# Nanobody variants against YtrA

The target is the HTH-type transcriptional repressor YtrA from Lachnospiraceae, possibly a single domain of it.

Target sequence: MIYREALPAGSRLPSVRQLAMDLSINPNTIQRAYAQLEKEGLIYPVKGKGNFVADTQQIKKKNREDYRRELLETVQKGRSLGFSEEELVAEVEHSYEEGEE

Starting nanobody, numbered sequentially along the chain: QVQLQESGGGLVQAGGSLRLSCAASGSISSYFVVGWYRQAPGKQRELVAAIVNLGIIEYANSVKGRFTISRDNAANTVYLQMNSLKPEDTAVYYCNVFRPGGPPSKSQYWGQGTQVTVSS

In silico complex, binder last:
């Protein structure tokens, strides 16, 4: 199961010890999780400095492609329900105008 | 920001079962840790169960074999199946999610809690 939203490449993860203390989780469990991420190429260690988020451009690109496909399907459903192009664009613009919390 | 709402608590006799649910207002699949904690009166909050990196699971020793954590990412819900309940399991149970990479106030979110009471 891959994160739906990747952290920025080069971001530093908390140390195993600090995260285990903060969450009251066994350090061995955190260590295993970091090892799994490293094996999958999602993080990399830098000796003396910790673990860092790897470049996930391909994962981000695929997620954006999947999103685009879903959006287009939704637009087609809207068209079949009688929404005009202008109405759909207005909904998008309205969403951006209300985009704060 | 995600809001968490626990449900499923209540009064149950020893040996019984309950299933707790934690409904999230947004996606939980982006969180590195999702878990359940509990706090009994006068005691420190303790881990009950956690899913780390979407698949590695830890249980507190006191609940291992009796409780099962799971999640449904499509429903944005985390579950705790609690079997063979004991009076010692009486506590408020809290849902929690965590991810690194932001200020502490945006790295972790807690629900309001649900009371579980196990009578002898």

Everything below, structures and binding outcomes alike, is computed at the modelled interface and not measured at the bench.

## 1. L54F

According to the structural model, L54F, an edit in CDR2, leaves binding to the target unaffected. In the parent, L54 lies against the target's M1 and I2. The phenylalanine that replaces it only grazes M1 and loses I2. A bigger hydrophobic side chain is therefore not making better use of this spot, and the contact that fades was probably worth little. The starting design stays the parent.

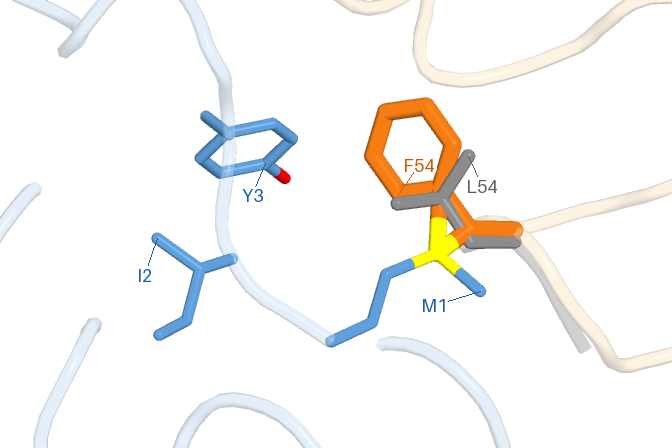
Close-up of L54F, with the old side chain in gray, the new one in orange and the target's M1, I2 and Y3 in blue. The close-ups each come from a single predicted structure, whose polar contacts are dashed; the text counts only contacts that most of the models share.

## 2. P100F

The P100F change, in CDR3, seems to help, by a plain margin in the predictions. P100 touches only the target's L13 and P14. F100 keeps both and adds I2, Y3, L7, L19 and Y34, so one side chain now spans loop and helix residues. Elsewhere, the binder's Q108 gains contact with the target's L23, while L54 lets go of I2. The likely reason is size and aromaticity: a large, flat, greasy ring suits a patch made mostly of hydrophobic side chains. P100F is carried forward in the new parent.

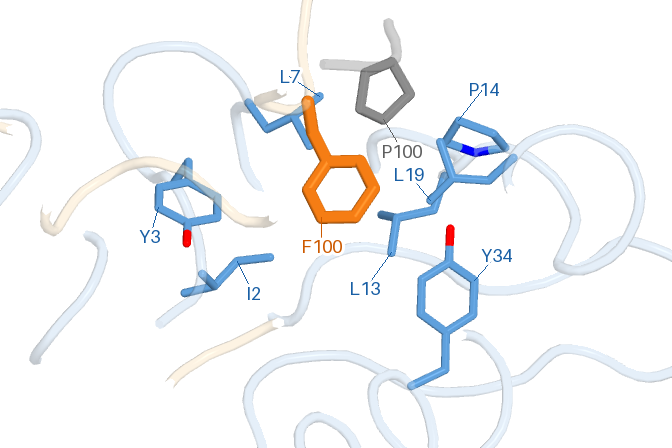
Close-up of P100F with the target's I2, Y3, L7, L13, P14, L19 and Y34.

## 3. V33T

Bearing the V33T substitution in CDR1, the binder is predicted to bind the target with unchanged strength. V33 rests against the target's L23, a helix residue, and T33 does the same. Threonine is close to valine in size and carries no charge, which may be why swapping a methyl group for a hydroxyl costs nothing visible here. The parent stays as it is, with V33.

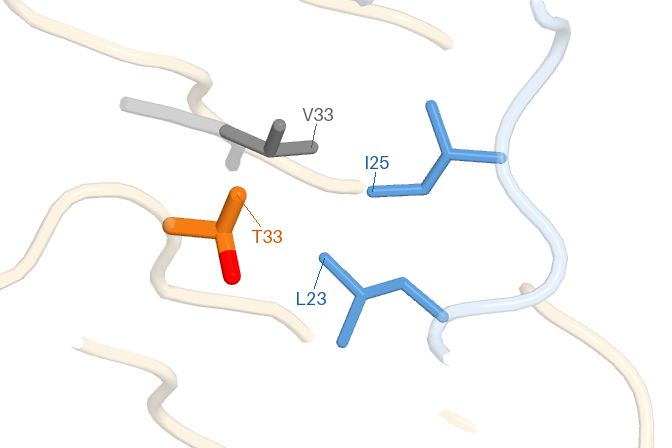
Close-up of V33T with the target's L23 and I25.

## 4. G102P

The predicted binding outcome for G102P, with the parent as the point of comparison, is a wash. G102 sits in CDR3 and has no lasting contact with the target. P102 does find one, against the target's L7. That is a small hydrophobic touch on a residue F100 already covers, so it may add little of its own. The edit is not carried forward.

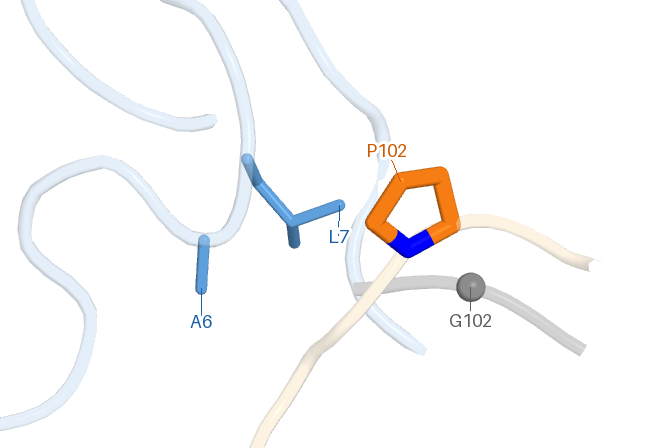
Close-up of G102P with the target's A6 and L7.

## 5. S30T, V33I, F100N, G101L

Grafting S30T and V33I (CDR1) with F100N and G101L (CDR3) onto the parent is predicted to loosen its grip on the target severely. F100 gives up its whole set of seven target residues, and N100 meets only A6. L101 recovers some ground against L13 and Y34, where G101 merely brushed A6 and L7. In CDR1, T30 reaches I2 and I33 covers L23 and I25, but the binder's F32 loses L19. A small polar asparagine is a poor stand-in for an aromatic ring on a greasy surface, which probably matters, though four edits arrive together and none is isolated. The parent is unchanged.

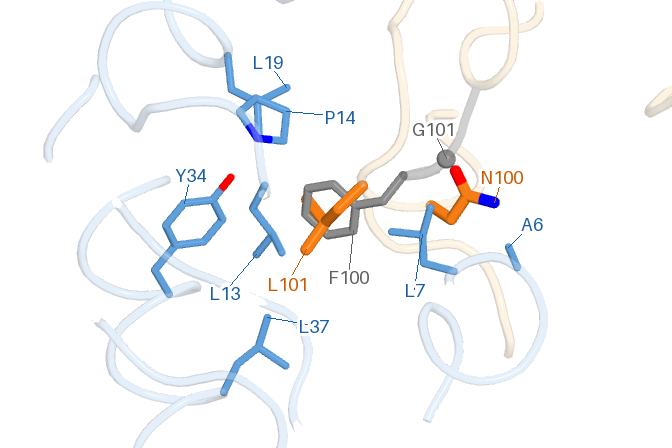
Close-up of F100N and G101L with the target's A6, L7, L13, P14, L19, Y34 and L37.

## 6. L54R

According to the structural model, L54R in CDR2 leaves binding to the target unaffected. L54 touches the target's M1. R54 drops that contact and forms a salt bridge with the target's E40 instead. Opposite charges make the pairing sensible, yet the prediction shows no net benefit. Perhaps the new attraction only pays for the lost hydrophobic contact. The parent keeps L54.

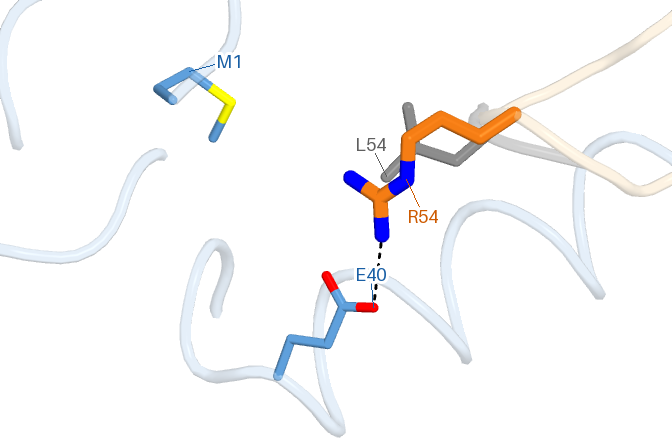
Close-up of L54R with the target's M1 and E40.

## 7. E58L

The E58L change in CDR2 seems to hurt, and the predicted loss is large. In the parent, E58 lies against the target's I25, N26 and T29, with hydrogen bonds to T29 and to the backbone of N26. With leucine there, the model no longer places the binder reliably, so the new contacts cannot be read. Since this edit stands alone, the loss is its own. Leucine can neither carry the charge nor form side-chain hydrogen bonds, and that is the probable cause. The parent keeps E58.

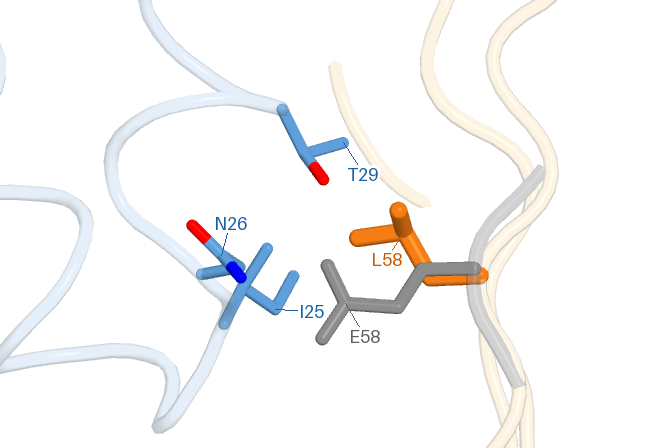
Close-up of E58L, the variant laid onto the earlier design's pose, with the target's I25, N26 and T29.

## 8. S30V

Bearing the S30V substitution in CDR1, the binder is predicted to bind the target with unchanged strength. S30 lightly touches the target's Y3 and E5, and V30 just as lightly touches I2 and Y3. Trading a small polar side chain for a small hydrophobic one shifts a marginal contact without deepening it, which fits the flat result. S30 stays in the parent.

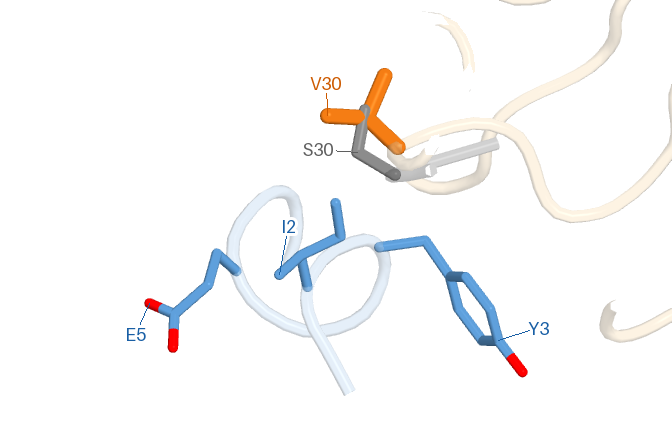
Close-up of S30V with the target's I2, Y3 and E5.

## 9. Y31W, V33E, N53W, L54E

The predicted binding outcome for Y31W and V33E (CDR1) with N53W and L54E (CDR2), with the parent as the point of comparison, is a heavy loss. In the parent, V33 covers the target's L23, N53 lies against L37, L54 touches M1, and Y31 has no steady contact. The variant gets no dependable placement on the target, so there are no new contacts to compare. Putting a charged glutamate where V33 faces a leucine is a plausible problem, but the other three edits could share the blame. The parent carries on unchanged.

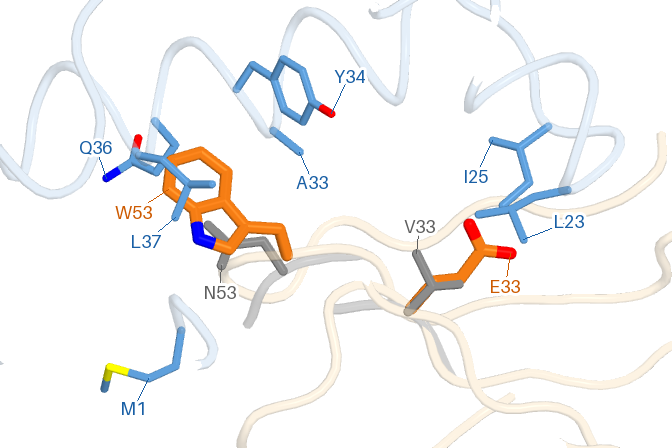
Close-up of N53W and V33E, the variant laid onto the earlier design's pose, with the target's M1, L23, I25, A33, Y34, Q36 and L37.

## 10. N53G, L54R, E58D, G102P

Grafting N53G, L54R and E58D (CDR2) with G102P (CDR3) onto the parent leaves its predicted grip on the target unchanged. G53 loses L37. R54 touches M1 and Q36 and forms a salt bridge with E40. D58 keeps I25, T29 and the hydrogen bond to the backbone of N26, but not the one to T29. P102 only skims A6 and L7. Elsewhere, the binder's V33 and A50 gain I25, and L47 gains S24. Aspartate is shorter than glutamate but still acidic, which may be why position 58 goes on working. None of the four edits is adopted.

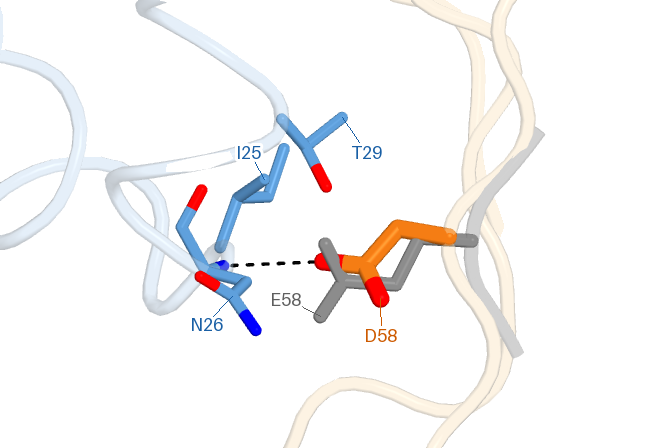
Close-up of E58D with the target's I25, N26 and T29.

## 11. N53L, I56W, F98Y, F100M

According to the structural model, N53L and I56W (CDR2) with F98Y and F100M (CDR3) strongly decrease binding to the target. Three of the four look harmless by contact: L53 keeps L37 and adds A33, W56 keeps R32 and A33 and adds Q36, and Y98 still covers L19 and L23. M100 is the exception. It holds L7, L13 and P14 but loses I2, Y3, L19 and Y34. Methionine is hydrophobic but not aromatic, so it may cover this patch less fully, though the combination leaves the cause open. The parent is unchanged.

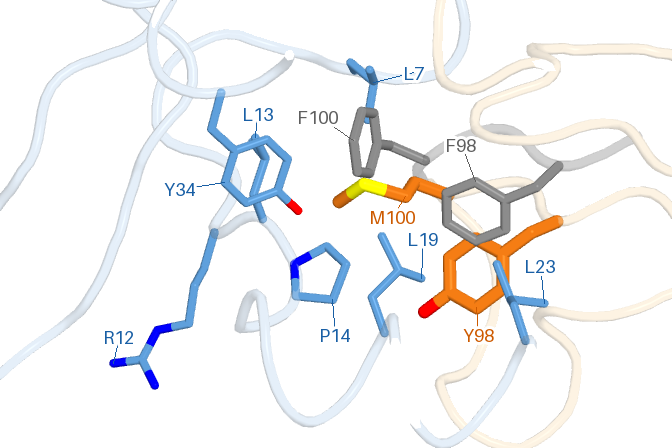
Close-up of F100M and F98Y with the target's L7, R12, L13, P14, L19, L23 and Y34.

## 12. S30G, F32I, I56L, F100V

The S30G and F32I (CDR1), I56L (CDR2) and F100V (CDR3) changes together seem to hurt badly in the predictions. F32 normally rests on the target's L19, A33, Y34 and L37, while I32 only skims Y34 and L37. V100 is left with L13 alone. L56 keeps R32 and A33, and G30 scarcely meets M1. Small gains by the binder's L47, V52 and F98 do not make up the difference. Two aromatic rings give way to smaller side chains at once, a likely source of the loss, but the variant cannot divide it between them. The parent keeps both phenylalanines.

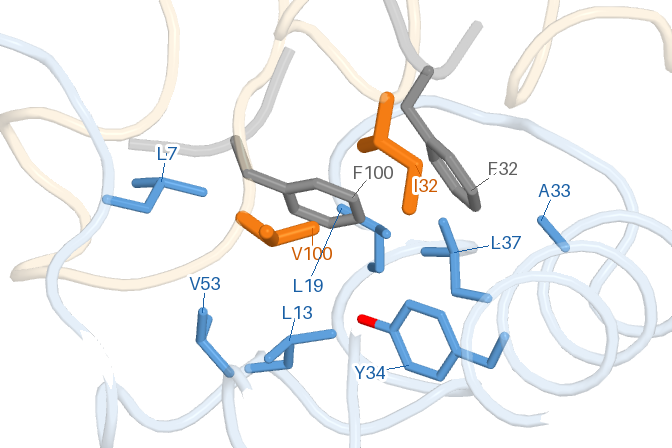
Close-up of F100V and F32I with the target's L7, L13, L19, A33, Y34, L37 and V53.

## 13. E58N, R99N, F100L, Q108V

Bearing the E58N (CDR2), R99N, F100L and Q108V (CDR3) substitutions, the binder is predicted to bind the target far less strongly. N58 keeps I25 but loses both hydrogen bonds. L100 holds only L13 and Y34, V108 gives up L23, and N99 loses a faint touch on E5. The binder's V33 and A50 gain I25, and L47 gains S24, without rescuing the variant. Asparagine is polar but uncharged, so it may not replace the acid at 58. The loss belongs to the set, and the parent stands.

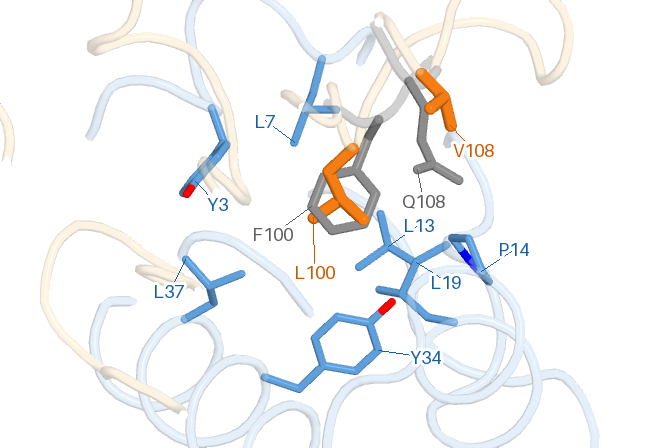
Close-up of F100L and Q108V with the target's Y3, L7, L13, P14, L19, Y34 and L37.

## 14. S30L, V33R, N53S, N96G

The predicted binding outcome for S30L and V33R (CDR1), N53S (CDR2) and N96G (CDR3), with the parent as the point of comparison, is a large loss. The parent has V33 on the target's L23, N53 on L37, and light touches from S30 and N96. The model finds no trustworthy position for the variant, so what replaces these contacts is unknown. A positive charge at 33, facing a leucine, is a reasonable suspect but not a proven one. The parent does not change.

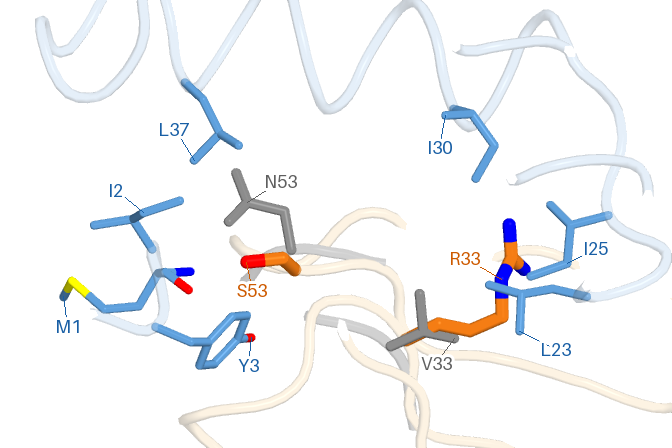
Close-up of N53S and V33R, the variant laid onto the earlier design's pose, with the target's M1, I2, Y3, L23, I25, I30 and L37.

## 15. S30Y

Grafting S30Y, in CDR1, onto the parent leaves its predicted grip on the target unchanged. S30 has faint contact with the target's Y3 and E5, and Y30 has faint contact with E5 only. Even a large aromatic side chain finds no firm hold here, which suggests that position 30 sits at the margin of the interface. The parent keeps S30.

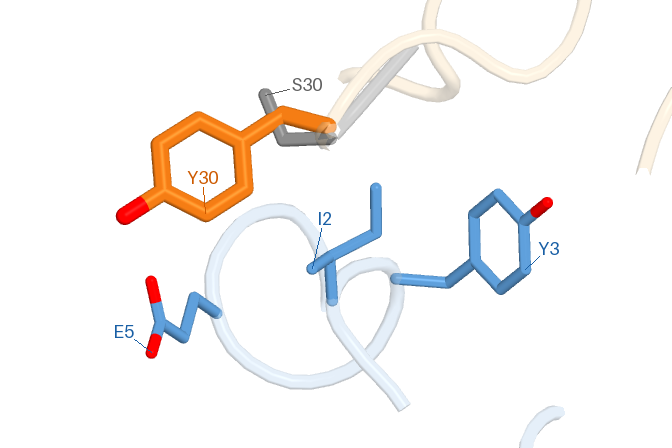
Close-up of S30Y with the target's I2, Y3 and E5.

## 16. L54R, G55D, G101S, Q108R

According to the structural model, L54R and G55D (CDR2) with G101S and Q108R (CDR3) increase binding to the target, by a plain margin. D55 forms a hydrogen bond with the target's Q36, where G55 had no contact. R108 keeps L23 and adds a hydrogen bond to the backbone of D22. R54 touches nothing steadily this time, S101 just grazes L7, and the binder's V33 gains I25. The new polar contacts at 55 and 108 are the likeliest contributors, but neither is tested alone. All four edits join F100 in the new parent.

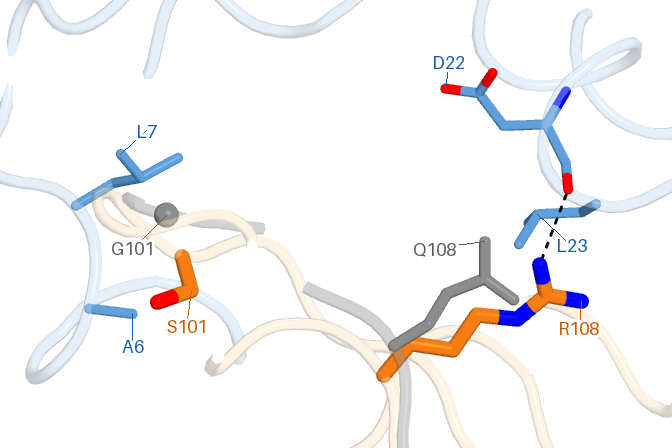
Close-up of Q108R and G101S with the target's A6, L7, D22 and L23.

## 17. E58S, F98Y, F100V, G102L

The E58S (CDR2), F98Y, F100V and G102L (CDR3) changes together seem to hurt, a plain loss in the predictions. S58 only skims I25 and T29, and both of E58's hydrogen bonds are gone. V100 keeps L7 and P14 but drops L13, L19 and Y34. Y98 covers L19 and L23 as F98 did, and L102 scarcely meets A6. Serine is short and uncharged, and valine is small, so both positions probably lose out, in unknown proportion. The parent remains.

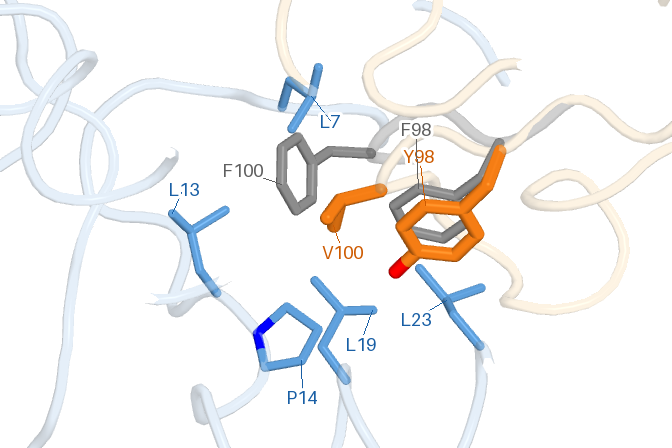
Close-up of F100V and F98Y, the old binder laid onto the new pose, with the target's L7, L13, P14, L19 and L23.

## 18. S30T, F32Y, V33D, D55N

Bearing the S30T, F32Y and V33D (CDR1) and D55N (CDR2) substitutions, the binder is predicted to bind the target far less strongly. Y32 loses every steady contact F32 had, and D33 is reduced to a light touch on L23. N55 keeps the hydrogen bond to Q36, but the binder's N53 loses its own. T30 gains Y3, N53 gains A33 and V52 gains I25. A charge at 33 and an added hydroxyl at 32 both sit awkwardly with hydrophobic neighbors, which may explain the result. The parent is kept.

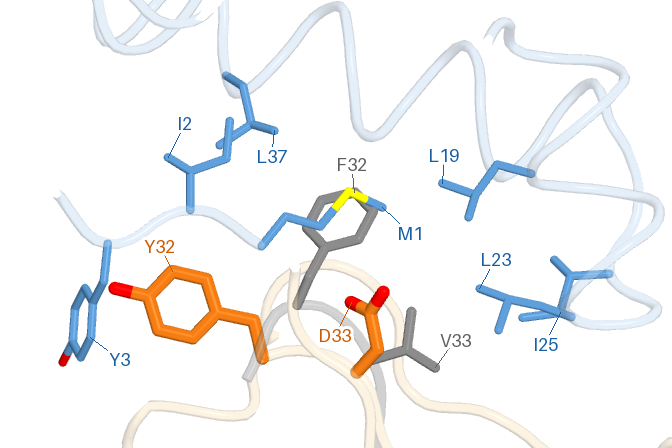
Close-up of F32Y and V33D with the target's M1, I2, Y3, L19, L23, I25 and L37.

## The final design

The best design is the variant from section 16, which combines P100F with L54R, G55D, G101S and Q108R. It is predicted to bind far better than the starting nanobody.

Final sequence: QVQLQESGGGLVQAGGSLRLSCAASGSISSYFVVGWYRQAPGKQRELVAAIVNRDIIEYANSVKGRFTISRDNAANTVYLQMNSLKPEDTAVYYCNVFRFSGPPSKSRYWGQGTQVTVSS

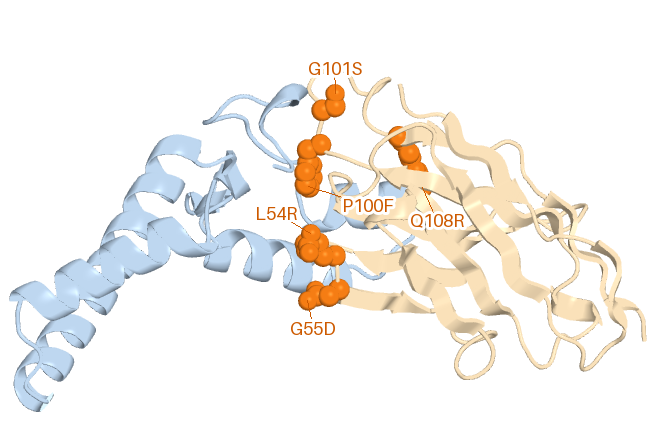
The whole final complex, with the target in pale blue, the binder in pale orange and the side chains that differ from the start as orange spheres.

## What this target wants from a binder

The predictions favor a greasy center with a few well-placed polar contacts around it. At position 100 they favor a large aromatic side chain. P100F helps on its own, and asparagine, methionine, valine and leucine there all appear in losing combinations with fewer contacts. F32 looks similar, since isoleucine and tyrosine both lose most of its contacts, though never as lone edits. F98 is best left alone for now: tyrosine keeps its contacts but has only been tried in losing company.

Position 58 wants an acid. Leucine alone is very costly, aspartate is tolerated within a neutral set, and asparagine and serine occur only in losing sets. Position 33 accepts valine or threonine against the target's L23. Aspartate, glutamate and arginine all appear in variants that lose heavily, so charge there is best avoided, if not proven harmful.

Around the edge, an acid at 55 and an arginine at 108 look useful for reaching the target's Q36 and the backbone of D22, but their shares of the gain are unresolved. Positions 30, 54 and 102 offer little: single edits there leave the prediction flat, even when a new contact or salt bridge forms. The predictions therefore favor protecting F32, E58 and F100 first, and spending further changes elsewhere.